Client: My target is a Bacillus 8-oxo-dGTP diphosphatase. The site is largely strand surface, with oily side chains lying among polar groups. How can a small helical binder cover the first while satisfying the second?

The target: MTIPSYKLSVAICVLNKKGEILLVKNKIRGWEFPGGYVDYGETIGEAAVREVKEETGTDIRLTRFLGFEQNIEKQTLISIFEGVHLRGELKKSNETLDVGYFSETLAQQKITRPVYKERIRRCLNPAMIPFSIYYINN

My 64-residue starting minibinder: MLSEQEVADELRSRVRASNAYIEEHPEKGVETIDDLLAYIERVIYDNFGPENFFEYLMRFFRES

Computed backbone of the complex, before any changes:
Amino acid sequence: MTIPSYKLSVAICVLNKKGEILLVKNKIRGWEFPGGYVDYGETIGEAAVREVKEETGTDIRLTRFLGFEQNIEKQTLISIFEGVHLRGELKKSNETLDVGYFSETLAQQKITRPVYKERIRRCLNPAMIPFSIYYINN
Amino acid sequence: MLSEQEVADELRSRVRASNAYIEEHPEKGVETIDDLLAYIERVIYDNFGPENFFEYLMRFFRES
């Protein structure tokens, strides 16, 4: 009998000094938090910082662990963090269509997937931290 | 061995303590978070075993 394997990924709620939220526009999923898979040879926290840098050009500091999400269809465990902008000018990557900082209101308008809208709500609500949620798909 | 509720309380308390520590030591964010995640894994594994890891992980932080 085989123990099931899960992919491990990160997603980061990055805030700037104005409290605006960093989003990247994925070609398929639309606007979302920066994030991605954890590679061999790095820690989960290291992956979070690397993914933000790769996707947005920004250096961040991680400030909180916020919770876990489980995407059952994709067999992925997602660790969610809060981070703050330290330095760097926004630069999209080859994989993204756009990048920007947005107020919570604008971020909610730009995000199309309900799971991602709820993710923002949870990340910004101290009473919901830490959270663990699951969904079949997104 | 701890009960499910005792584990949930312990893990929530450790998350809050770790986040508070980072607030006081901003340069230690990655290190503290990595230590926290390893602790969560160890506590769940030690009390419930690897077969049920995701089931218990998803239980302990659920908001009612």

Consultant: Every structure and outcome here is a computed estimate, not a measurement. Initially, the binder's second helix lays V30, I33, L36 and L37 across a target patch including L62, F65, F68 and F81. Binder N19 and D34 supply hydrogen bonds, while F54, L57, M58 and F61 cover the surface from target Y6 to S132.

Client: How would you categorise the changes I22->F and L37->M?

Consultant: Strongly affinity-reducing, by prediction. F22 spreads from target T63 onto L62 and R64, while M37 keeps leucine's partners. Binder V30 loses target L62, perhaps from crowding, but the contacts don't single out either change.

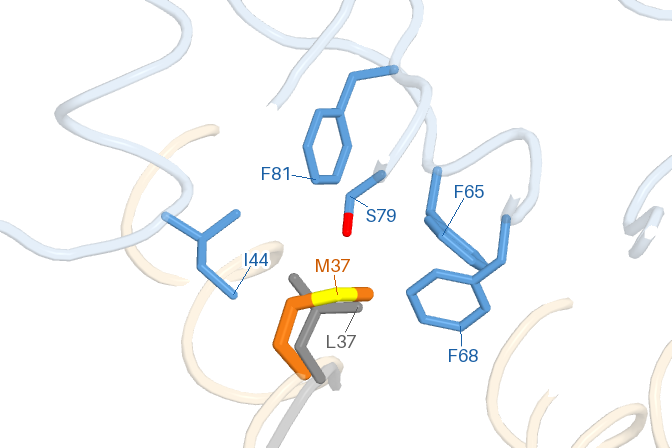
L37->M near target I44, F65, F68 and F81, with the old side chain gray, the new orange and the target blue. Here and below, any dashes link polar atoms that lie close in one sampled model; the discussion ignores those that don't recur across predictions.

Client: How do V30->I, L36->E, F54->V and F61->R alter recognition?

Consultant: Predicted recognition worsens greatly, and the binder has no reliable placement. Charges replace L36, which lay against target F65, and F61, which covered target F68 and P130. Burying them would plausibly be costly.

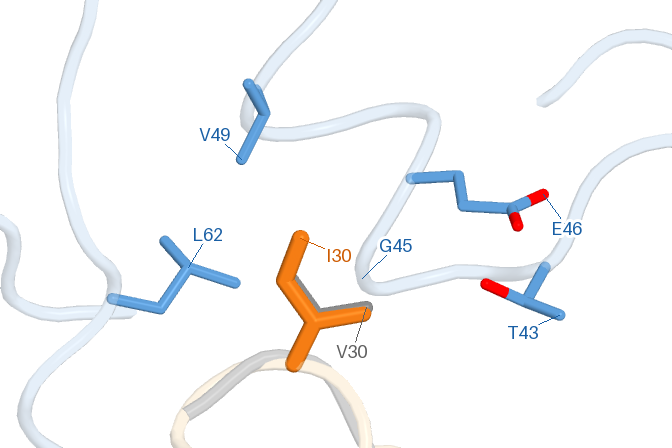
V30->I near target G45, E46 and L62.

Client: Where does E27->R, V30->L, I33->L and F61->M land?

Consultant: Below the running best, as modelled. M61 loses the ring's contacts with target F68 and F131, and R27 brings positive charge near target R61; either could hurt. L30 trades target L62 for E46, while L33 adds R64 and F65.

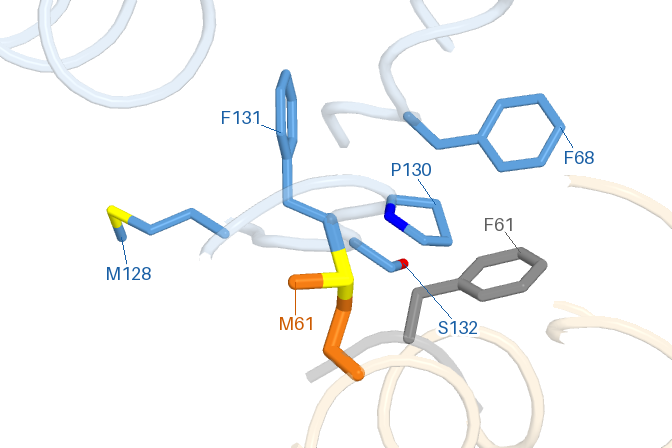
F61->M near target F68, P130, F131 and S132.

Client: Is V30->S with F54->Y stronger or weaker?

Consultant: Weaker, the prediction says. Y54 retains target Y6 and L77, but S30 only grazes target L62, where valine sat firmly. A small polar side chain probably covers that spot poorly.

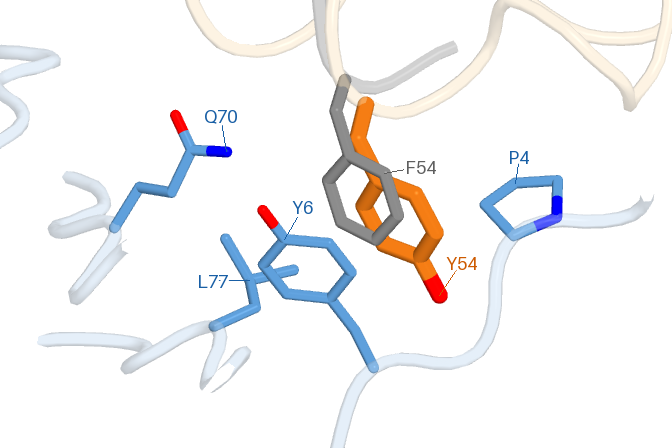
F54->Y near target Y6, Q70 and L77.

Client: Classify V30->A, L36->K, F54->L and E63->N.

Consultant: Markedly affinity-reducing, as computed. A30 scarcely reaches target L62, and K36 puts a charged side chain against target F65, both plausible costs. L54 keeps its predecessor's partners, and position 63 stays clear of the target.

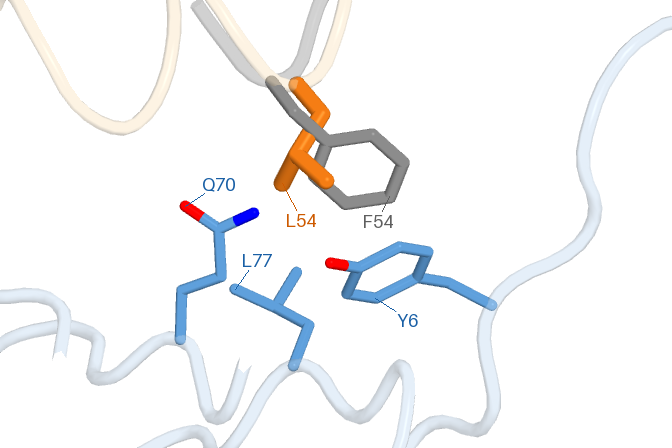
F54->L near target Y6, Q70 and L77.

Client: Which category fits E10->L with F54->I?

Consultant: Affinity-enhancing, by prediction, so this becomes the running best. I54 keeps target Y6 and L77 and adds Q70, suggesting the branched side chain fits well. L10, in the first helix, makes no lasting target contact, though it could help indirectly.

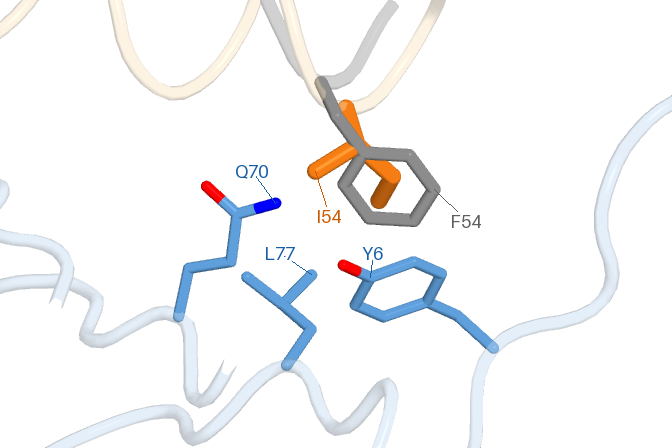
F54->I near target Y6, Q70 and L77.

Client: What do D9->V, I22->V, I33->F and D46->E do to recognition?

Consultant: Predicted recognition is essentially unchanged, so none is kept. F33 extends from target L62 and F81 onto T63, R64 and F65, but binder L37 loses target F81, possibly an offsetting cost. V22 still meets target T63; positions 9 and 46 lie outside the interface.

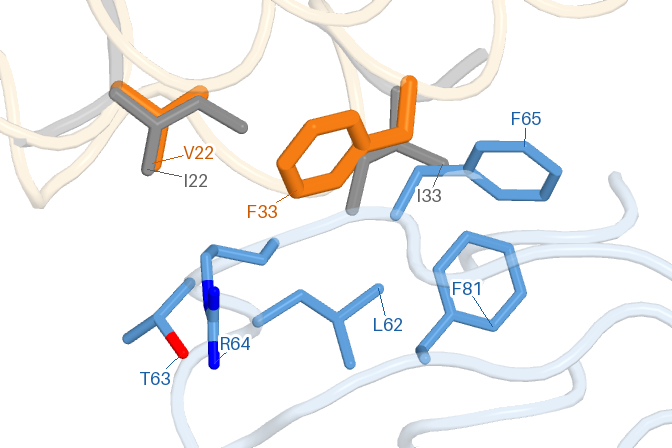
I33->F and I22->V near target L62, T63, F65 and F81.

Client: Where does M58->L with F61->L land?

Consultant: Below the running best, as predicted. L58 keeps target Q70 and a backbone hydrogen bond to S132 but loses F68, E69 and I133. L61 gains target F65 yet abandons P130, F131 and S132. Leucine seems to lack methionine's reach and phenylalanine's breadth.

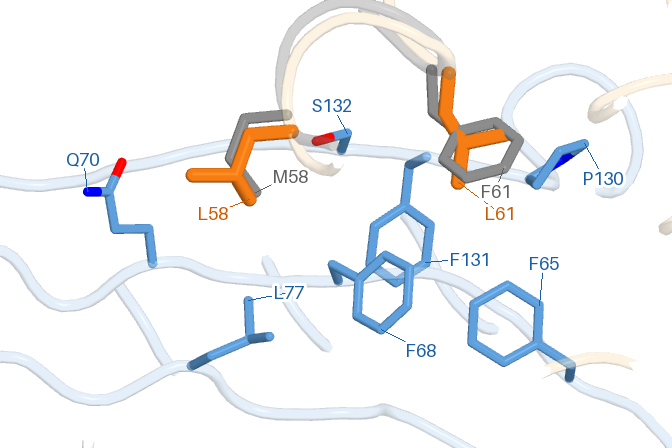
M58->L and F61->L near target F68, Q70, P130 and S132.

Client: Stronger or weaker with R12->E, I33->E, L37->K and F61->Y?

Consultant: Far weaker by prediction, with no dependable bound arrangement. I33 and L37 covered target L62, I44 and nearby phenylalanines, which offer charges little compensation for lost water. That is a likely cause, though not isolated.

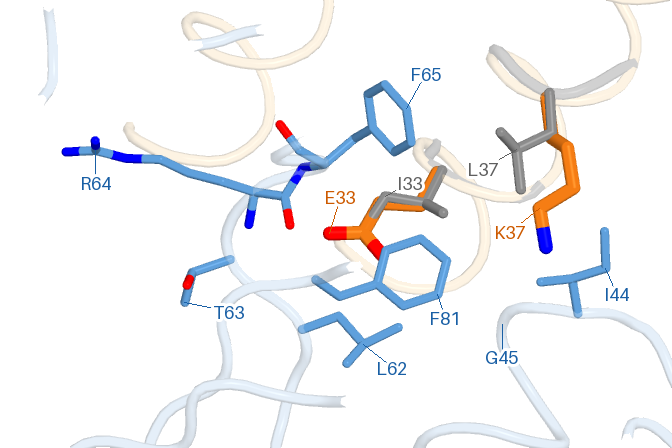
L37->K and I33->E, overlaid on the earlier design's pose, near target I44, L62, F65 and F81.

Client: How does N19->W with V30->Y classify?

Consultant: Heavily affinity-reducing in the prediction. W19 keeps a hydrogen bond to target F65's backbone and adds I129 and P130; Y30 adds target E46. The added contacts don't explain the loss, although bulky rings may fit awkwardly.

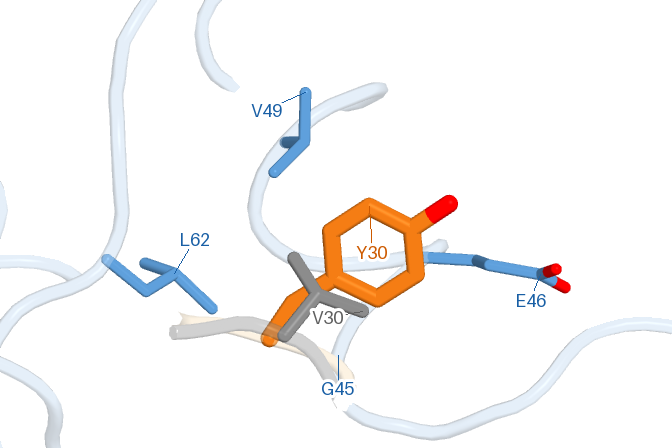
V30->Y near target G45, E46 and L62.

Client: Categorise N19->D, V30->A, I54->V and L57->E.

Consultant: Sharply affinity-reducing, as modelled. D19 loses the hydrogen bond to target F65's backbone, perhaps because aspartate cannot donate as asparagine does. A30 loosens from target L62, V54 loses target Q70, and E57 leaves target L77 while setting a charge beside F68.

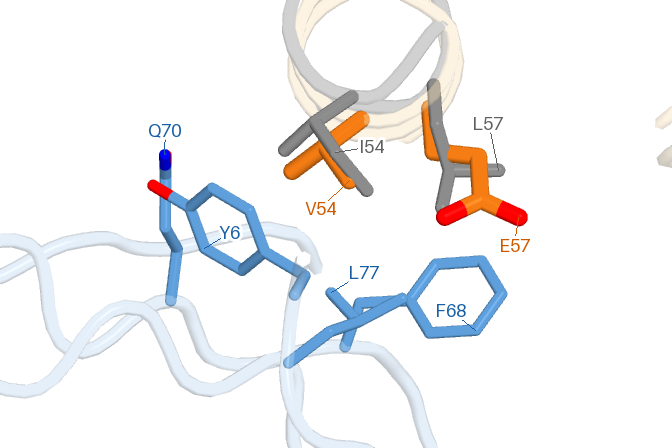
I54->V and L57->E near target Y6, F68, Q70 and L77.

Client: How is recognition affected by N19->D, V30->A, I33->F and P50->K?

Consultant: It is predicted to worsen greatly. D19 again loses its hydrogen bond, A30 loses target L62, and K50 stays off the target. F33 spreads as it did in a neutral round, so suspicion falls more on positions 19 and 30.

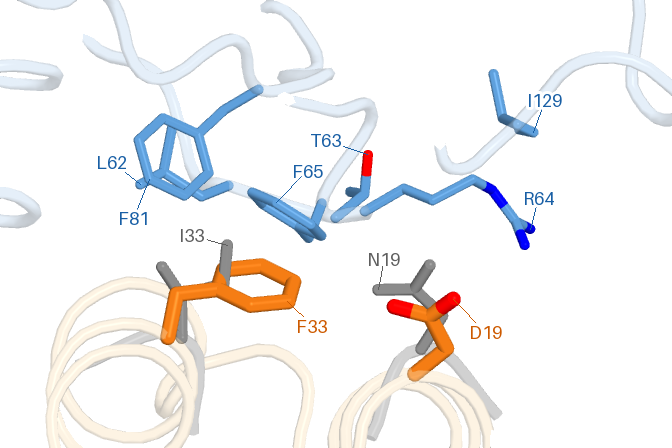
I33->F and N19->D near target L62, R64, F65 and F81.

Client: Where does P26->K with E51->K land?

Consultant: About on par in the prediction, and neither is kept. Loop residue K26 touches target R61 as proline did, despite their like charges, perhaps because water screens them. Position 51 makes no lasting contact.

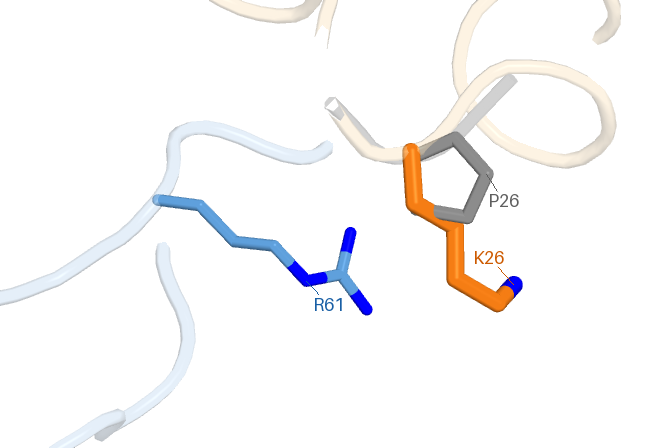
P26->K near target R61.

Client: Is D34->R, E51->Q, L57->R and F61->W stronger or weaker?

Consultant: Much weaker, as computed. R34 loses aspartate's hydrogen bonds to target T43 and the G45 backbone. R57 keeps its partners but places charge against target F68 and L77. Both look costly; W61 retains phenylalanine's contacts, and Q51 has none.

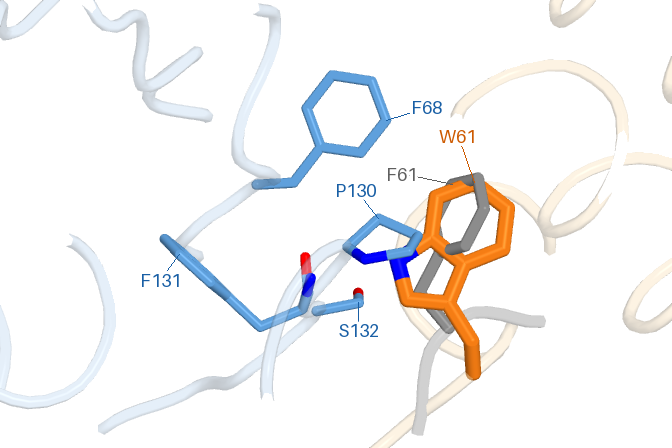
F61->W near target F68, P130, F131 and S132.

Client: Classify G29->E, D34->N, L57->I and F61->Y.

Consultant: Strongly affinity-reducing, by prediction. N34 keeps the hydrogen bonds and Y61 the ring contacts. However, I57 loses target L77, and E29 presses against target R61 and L62, while binder V30 loses L62. Disturbed packing is plausible, but no single cause stands out.

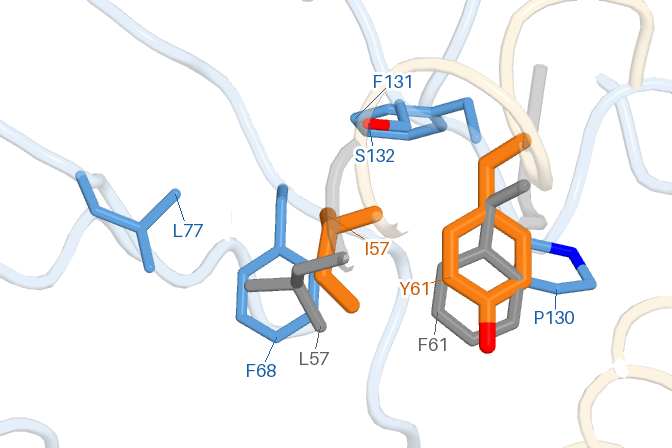
F61->Y and L57->I near target F68, L77, P130 and S132.

Client: Which category for I22->V, I33->F, Y45->I and E63->H?

Consultant: Predicted affinity-enhancing, and all are carried forward. Where glutamate only brushed target M128, H63 rests against M128 and F131 and hydrogen-bonds to the backbone of M128 and P130. V22 and F33 repeat their earlier contacts, and I45 has none. Since V22 and F33 appeared in a neutral round, histidine is the likeliest contributor, without being isolated.

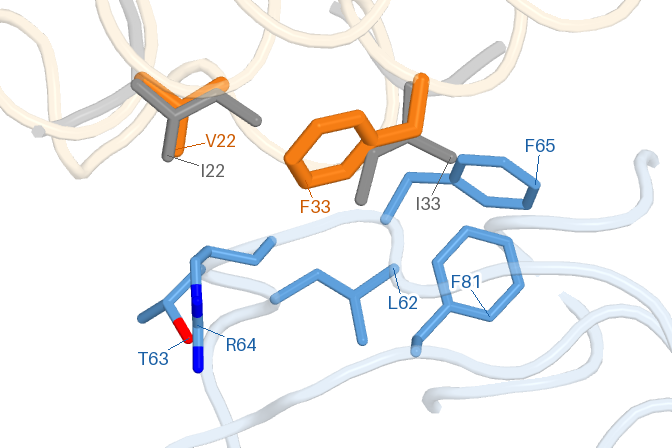
I33->F and I22->V near target L62, T63, R64, F65 and F81.

Client: How do R12->K, D34->S, L36->G and M58->L alter recognition?

Consultant: Modelled recognition worsens greatly. G36 gives up target F65 and may destabilise the second helix, and L58 again loses target F68. S34 preserves the hydrogen bonds, while K12, like arginine, only skims target P130.

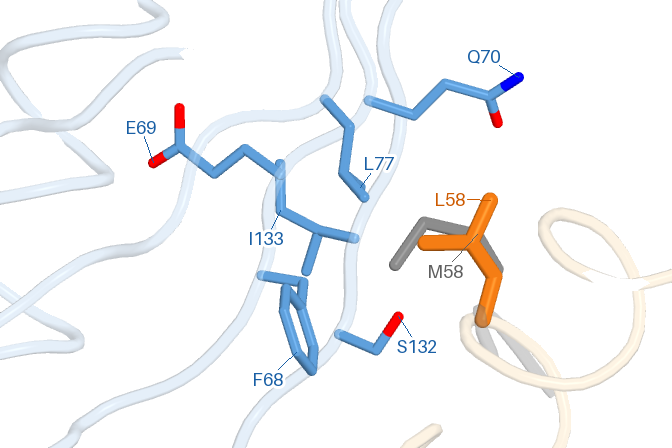
M58->L near target F68, Q70 and S132.

Client: Where does A8->R, R12->W, K28->D and F60->V land?

Consultant: Above the running best in the prediction, so all are kept. W12 settles against target P130, which arginine merely grazed, and aromatic rings often stack well on proline. The other changed residues stay off the target but might act indirectly. Binder I54 loses target Q70 and L77, so those contacts appear dispensable here.

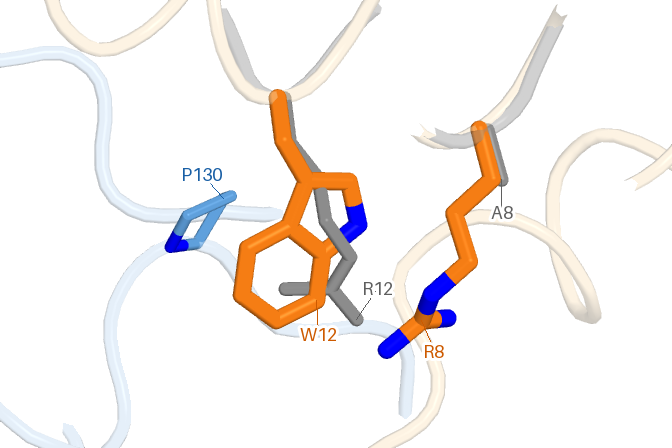
R12->W and A8->R, with target P130.

Client: Which design is best overall?

Consultant: That one, predicted to bind far better than the start, with a confidently modelled interface. Its sequence: MLSEQEVRDLLWSRVRASNAYVEEHPEDGVETFDDLLAYIERVIIDNFGPENFIEYLMRVFRHS

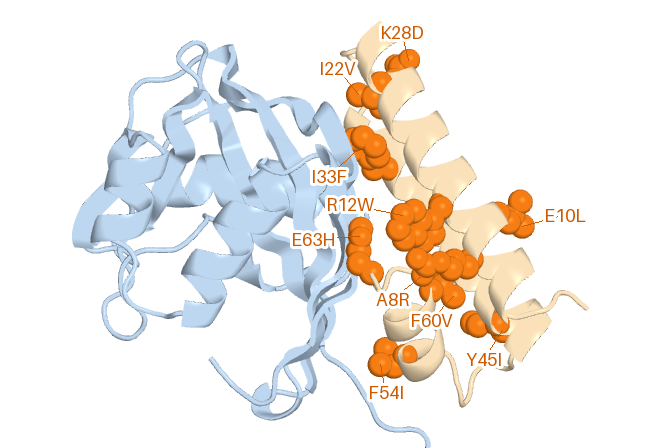
The final complex, target pale blue and binder pale orange, with side chains that differ from the start as orange spheres.

Client: So what does this target want?

Consultant: The predictions favor a continuous nonpolar face. Binder V30, F33, L36, L37 and I40 cover the target patch around L62, F65, F68 and F81, with valine apparently the best size at 30. L57, flexible M58 and aromatic F61 continue across target F68 toward L77 and S132, and W12 and V15 cover target P130.

They also favor polar partners for the target's backbone: a donor such as N19 for F65, D34 for G45 and nearby T43, and H63 for M128 and P130.

They disfavor charges at binder positions 33, 36, 37, 57 and 61, tiny or bulky residues at 30, aspartate at 19, glycine at 36 and leucine at 58. These changes all came in combinations, so each preference is an inference, and extra contacts alone do not ensure better predicted binding.